User: The target is the Veg protein from Lactobacillales.

Target sequence: MASNIRAIKQVLDQYLGKTLKVTAELGRNRVRESNGVLCETYPSVFIIELGNESSIDRISYSYTDILTKEIVLSYEDEELSF

Starting minibinder sequence: MSEDDRIDAVMRLLEAQLDGDREEFNKLFMALFPGADLNQDDAMVEFFEAANDAIERAFQTGDRDRARRKLRLIVRRYRDEIIAFLRRRRQ

In silico complex, binder last:
Amino acid sequence: MASNIRAIKQVLDQYLGKTLKVTAELGRNRVRESNGVLCETYPSVFIIELGNESSIDRISYSYTDILTKEIVLSYEDEELSF
Amino acid sequence: MSEDDRIDAVMRLLEAQLDGDREEFNKLFMALFPGADLNQDDAMVEFFEAANDAIERAFQTGDRDRARRKLRLIVRRYRDEIIAFLRRRRQ
Repeated sequence: MASNIRAIKQVLDQYLGKTLKVTAELGRNRVRESNGVLCETYPSVFIIELGNESSIDRISYSYTDILTKEIVLSYEDEELSF
Repeated sequence: MSEDDRIDAVMRLLEAQLDGDREEFNKLFMALFPGADLNQDDAMVEFFEAANDAIERAFQTGDRDRARRKLRLIVRRYRDEIIAFLRRRRQ
């Protein structure tokens, strides 16, 4: 039986190289939004690159952050379904 | 950093994932696996998939103590493979 993480990774594999909006829960109904390129989809982690050619930050996120809804991903203003 | 220290850090990484501590997770992941292609090592894929199953079960049942115990066993089972992987990336 495939895990929920496996299903999330399978969807995200289709978005490699695309710019995604990452909406991160900060608590107390606050969120942080960031835009970055989905560069890697590893077995438990995906990597978003923020910034431009002169300053690029790589941030790792766990697929469990999507399972718990601590992180919501959007492509072209539509939330991704998992 | 000793081999034991690296294995302890991997365990802390999994605990951060279990606890939803995103900042600690990112810090540990980037320190442990900078630039590493985890998809190209079958044992590392197997390791993370086993860890994923334990963590998903913890979210389903609420039993994080059992998940931590299972994660310790998984980390010990894959210890040699983890160490070998980390050495190849540090050359």

Model: All structures here are computed, and whether a mutation strengthens, weakens or preserves binding is likewise predicted rather than measured.

User: Does the design with F25Q and N52D hold on to the target more tightly?

Model: Seemingly yes, with a large predicted gain, so it becomes the working design. In the binder's second helix, F25 lies against target V45 and S62, whereas Q25 hydrogen-bonds to the backbone and side chain of target S60. In the third helix, D52 still touches target I5 and S44 but trades a hydrogen bond to the P43 backbone for bonds to S44. Better polar pairing may explain the gain, though this design alone cannot credit either mutation.

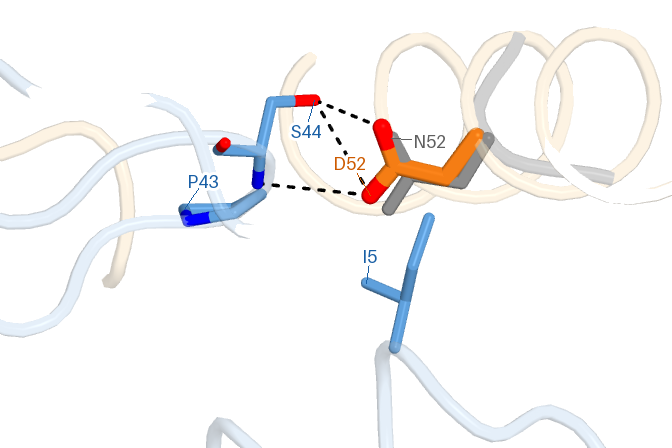
Binder N52D beside target I5, P43 and S44, with the old side chain gray, the new one orange and the target's residues blue. The close-ups each come from a single predicted structure, whose polar contacts are dashed; the discussion ignores those that don't recur across predictions.

User: Would you label F59V a gain, a loss or neutral for binding?

Model: A predicted gain, and it is carried forward. In the third helix, F59 rests on target T64 and T68. The smaller valine keeps T68, while binder I55 takes up the contact with T64. Removing the ring may let the helix settle more comfortably.

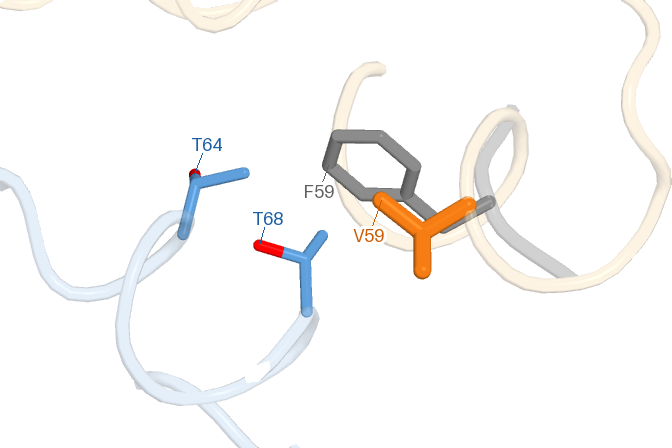
Binder F59V with target T64 and T68.

User: Does R22N bind less or more avidly than the working design?

Model: Less avidly, the prediction says, so R22 stays. From the second helix, the arginine forms a salt bridge with target E70, hydrogen-bonds to the E25 backbone and lies along D65 and I71. Asparagine gives these up for target Y61 and the S60 backbone. A short, neutral side chain seems a poor substitute in this acidic patch.

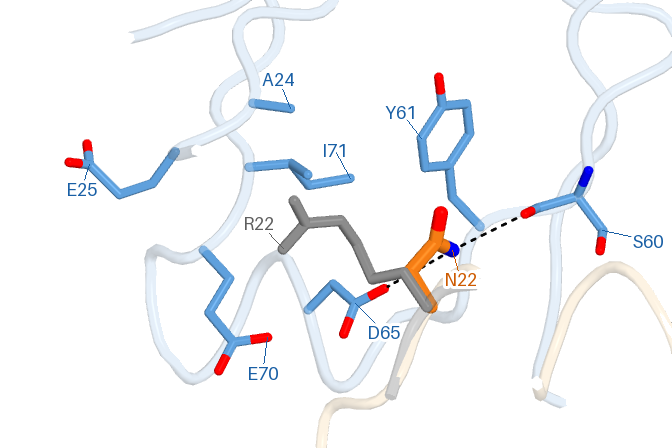
Binder R22N among target E25, S60, Y61, D65, E70 and I71.

User: Is binding diminished by L38K?

Model: Yes, predicted binding falls sharply, and the mutation is dropped. L38, in a binder loop, nestles against target Y42 and P43. With lysine, the binder cannot be placed reliably, so there are no new contacts to read. A charged group probably suits those ring surfaces less well than leucine does.

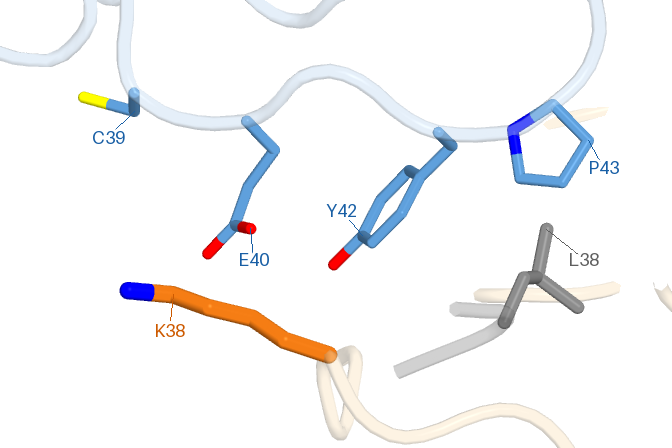
Binder L38K, laid onto the earlier design's pose, near target C39, E40, Y42 and P43.

User: Does combining Q25R, L38K and E56D tighten the grip?

Model: Seemingly not; the predicted grip loosens greatly, and the working design stands. The mutations replace Q25, which bonds to target S60, L38, which leans on Y42 and P43, and third-helix E56, which touches N4 and L67 and bonds to the I5 backbone. Again no dependable pose emerges. L38K does comparable harm alone, so this says little about the other two.

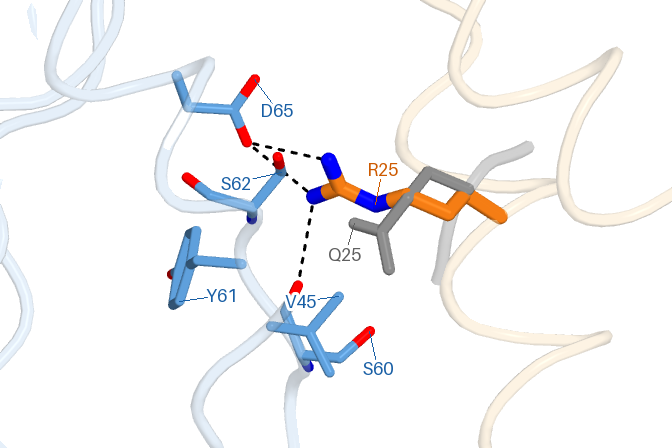
Binder Q25R near target V45, S60, Y61, S62 and D65.

User: How would you label R22Y, N26T and F29T together: gain, loss or neutral?

Model: A large predicted loss, so none is kept. All three sit in the second helix. Y22 lies against target Y61, D65 and I71 but lacks arginine's bonds to E70 and E25. T26 keeps the hydrogen bond to the target S60 backbone and loses the one to its side chain. F29 covers target Y42, V45, I47 and S60, whereas T29 only grazes the last three. Any of these losses could contribute.

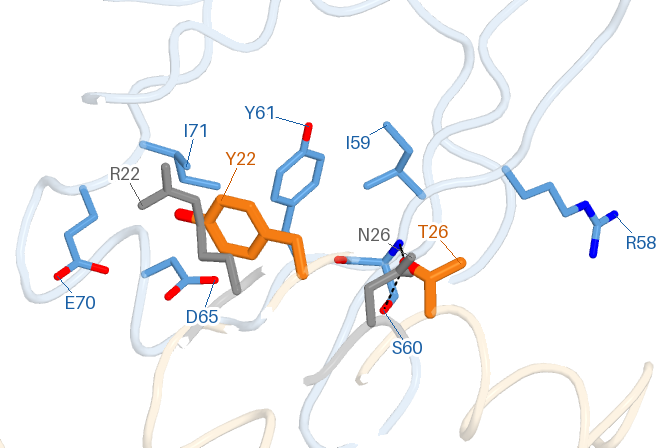
Binder R22Y and N26T near target I59, S60, Y61, D65, E70 and I71.

User: With E49R and E56N, is the target bound less or more avidly?

Model: Far less avidly in the prediction, and both are set aside. In the third helix, E49 forms a salt bridge with target R6, and E56 hydrogen-bonds to the target I5 backbone. The variant has no trustworthy pose. Arginine at 49 could repel target R6, and the shorter N56 might not reach I5, but the two effects cannot be separated.

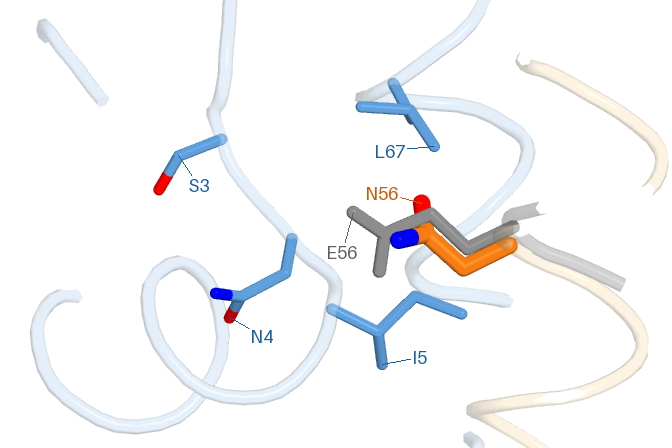
Binder E56N beside target S3, N4, I5 and L67.

User: Do D5E, D52N and A54V diminish binding?

Model: No, predicted binding is enhanced, and all three enter the working design. Position 52 returns to asparagine, still touching target I5 and S44 but bonding to the P43 backbone instead of S44. Binder Q17 now hydrogen-bonds to S44. Neither position 5 in the first helix nor 54 in the third makes lasting target contact, before or after. The source of the gain is unclear, but aspartate at 52 appears dispensable.

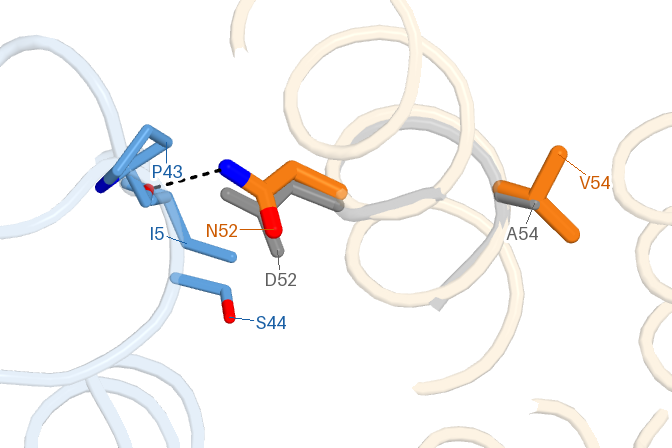
Binder D52N and A54V, with target I5, P43 and S44.

User: Does the design with Q17M and F29Y hold on more tightly?

Model: Seemingly not; its predicted grip stays similar, and the working design is unchanged. In the first helix, M17 touches target S44 without glutamine's hydrogen bond, while binder N52 gains a bond to that serine, perhaps compensating. Y29 keeps target V45 and S60 but loses Y42 and I47.

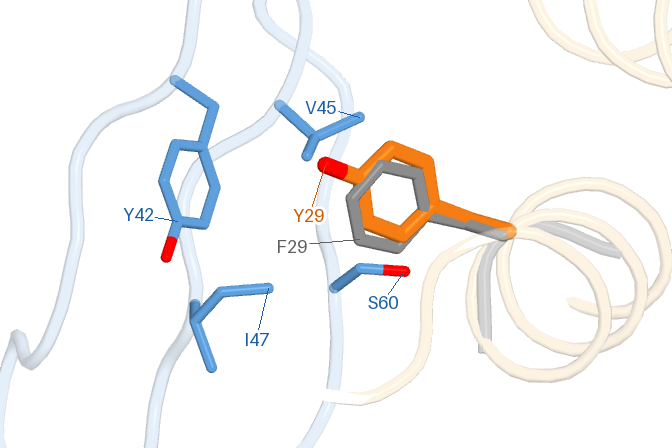
Binder F29Y with target Y42, V45, I47 and S60.

User: Is R87Q a gain, a loss or neutral?

Model: Neutral by prediction, so it is not adopted. Neither side chain at this fourth-helix position engages the target steadily, which probably explains why removing the charge matters little.

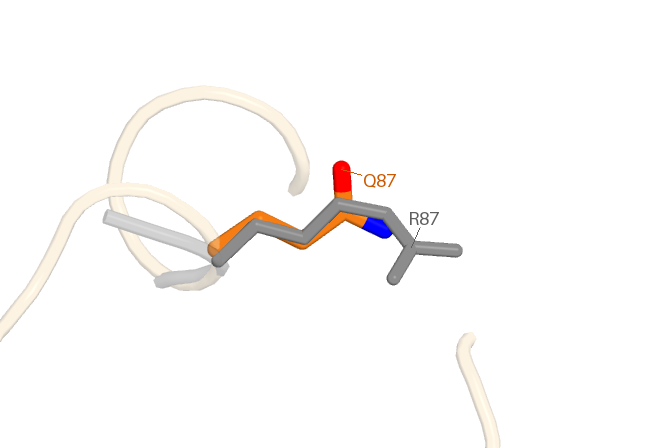
Binder R87Q, with no target residue close enough to draw.

User: Does Q25F bind less or more avidly than the working design?

Model: It is predicted to bind much less avidly, so Q25 stays. Phenylalanine returns to target V45 and S62, and the hydrogen bonds from position 25 to S60 vanish. Binder Q17 shifts its bonding from target S44 to S62 and T64. This reversal isolates position 25, suggesting that F25Q drove much of the first gain and that the target's strand favors a hydrogen-bonding partner here.

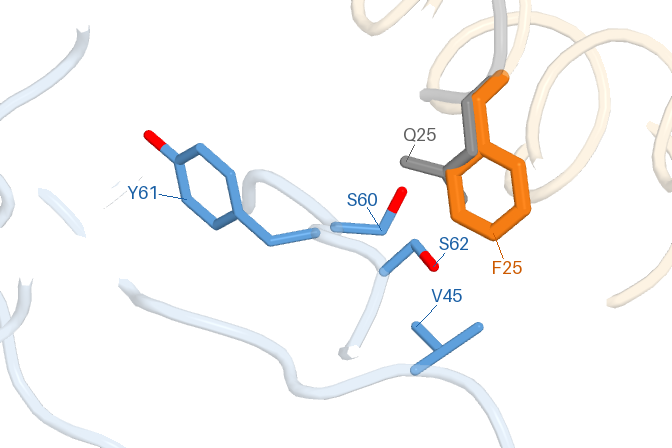
Binder Q25F beside target V45, S60, Y61 and S62.

User: Is binding diminished with F29I?

Model: Yes, the computed drop is large, and F29 is retained. Isoleucine keeps target V45 and S60 but loses Y42 and I47, and binder R22 loses its bond to the target E25 backbone. Tyrosine gives up the same partners at position 29 without that penalty, at least alongside Q17M, so those lost contacts are not the whole explanation. A flat aromatic ring may fit better than a branched side chain.

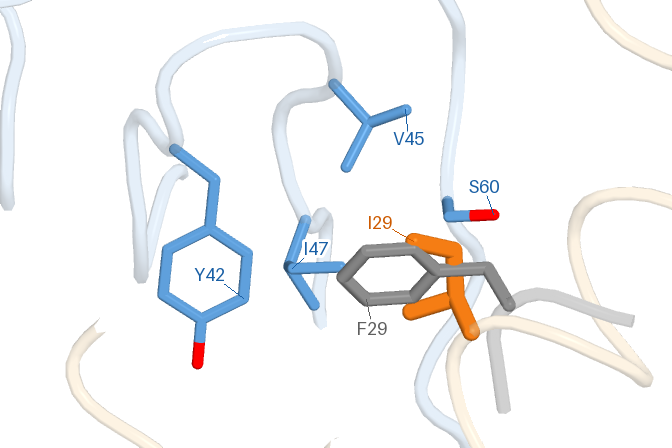
Binder F29I with target Y42, V45, I47 and S60.

User: Does N39E give a tighter hold?

Model: Seemingly not; the modelled hold is far looser, and the mutation is discarded. In the binder loop, N39 hydrogen-bonds to the target T41 backbone and rests on Y42. Glutamate exchanges both for a salt bridge with target K9. Unlike asparagine, its side chain cannot donate a hydrogen bond, and the new charge pair apparently does not make up for the lost fit.

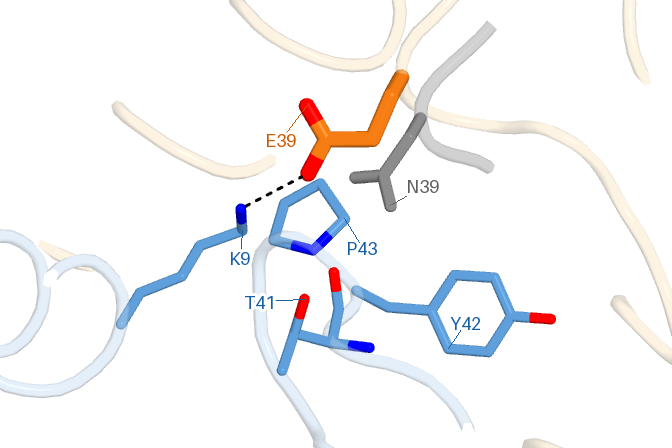
Binder N39E among target K9, T41, Y42 and P43.

User: What label fits R6L with M11A: gain, loss or neutral?

Model: Neutral, as predicted binding hardly moves, and neither is carried forward. Both positions lie in the binder's first helix and have no persistent target contact before or after, so they probably contribute little to the interface.

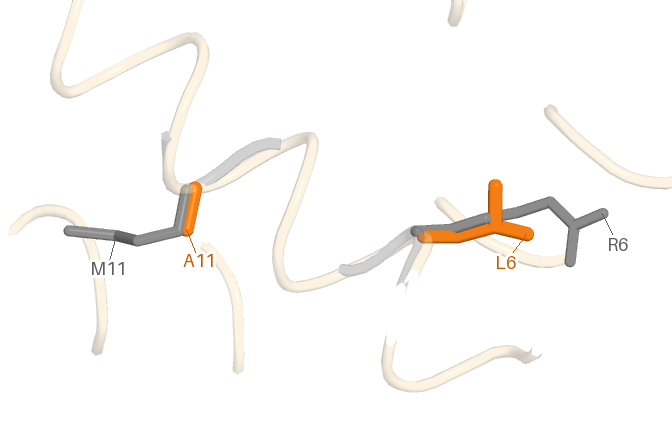
Binder R6L and M11A, with no target residue near enough to draw.

User: With F29Y and L73E, is binding less or more avid?

Model: About equally avid in the prediction, so the working design remains. Y29 again keeps target V45 and S60 while losing Y42 and I47, and binder L38 shifts from target Y42 to P43. Position 73, in the fourth helix, has no steady target partner as either leucine or glutamate.

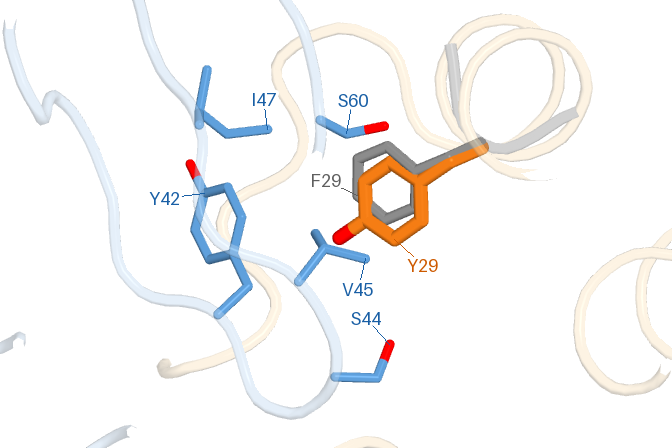
Binder F29Y near target Y42, S44, V45, I47 and S60.

User: Does F29Y alone diminish binding?

Model: No, predicted binding is essentially undiminished, though with no gain F29 stays. The contacts change just as they do alongside L73E. Tyrosine is thus tolerated by itself, which supports the inference that position 29 favors an aromatic ring.

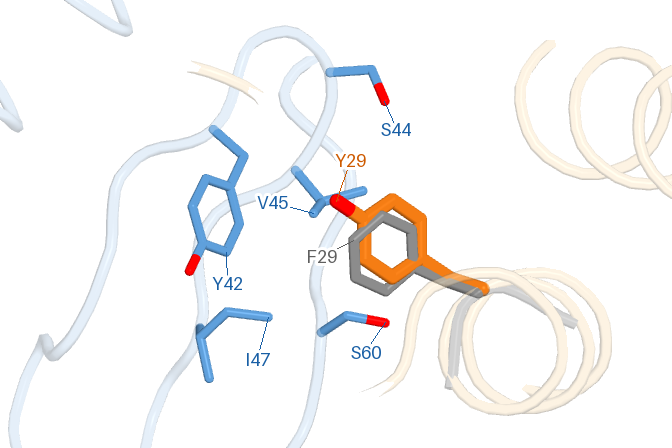
Binder F29Y on its own, with target Y42, S44, V45, I47 and S60.

User: Which design is best overall?

Model: The one carrying D5E, F25Q, A54V and F59V, with position 52 back at asparagine. It is predicted to bind far better than the starting design, and its interface is modelled with confidence.

Final sequence: MSEDERIDAVMRLLEAQLDGDREEQNKLFMALFPGADLNQDDAMVEFFEAANDVIERAVQTGDRDRARRKLRLIVRRYRDEIIAFLRRRRQ

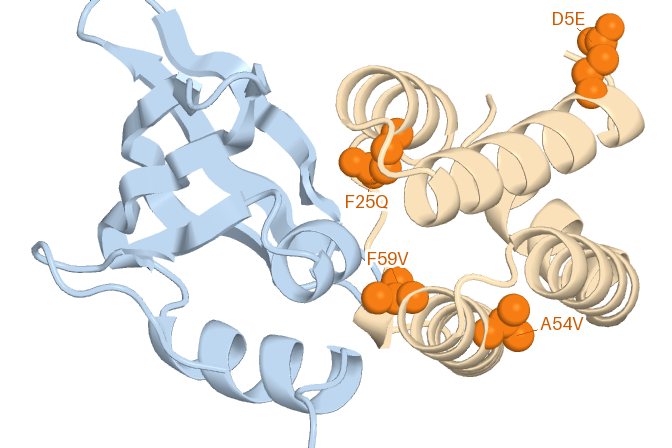
The whole final complex, with the target pale blue, the binder pale orange and the side chains that differ from the start as orange spheres.

User: What does this target want from a binder?

Model: The predictions favor a second helix that pairs with target S60 through the amides of Q25 and N26, with Q25 the better supported. They also favor a long, positive R22 reaching target E70, and phenylalanine or tyrosine at 29 over target V45. In the loop, they favor nonpolar L38 and neutral N39 around target T41 and Y42.

In the third helix, valine is preferred to phenylalanine at 59, near target T68. N52 beside target P43 and S44 and the glutamates at 49 and 56 look worth keeping, though none is changed in isolation. Binder positions 6, 11, 73 and 87 appear to tolerate the substitutions tried.

The predictions argue against asparagine at 22, phenylalanine at 25, isoleucine at 29, lysine at 38, glutamate at 39, and E49R combined with E56N.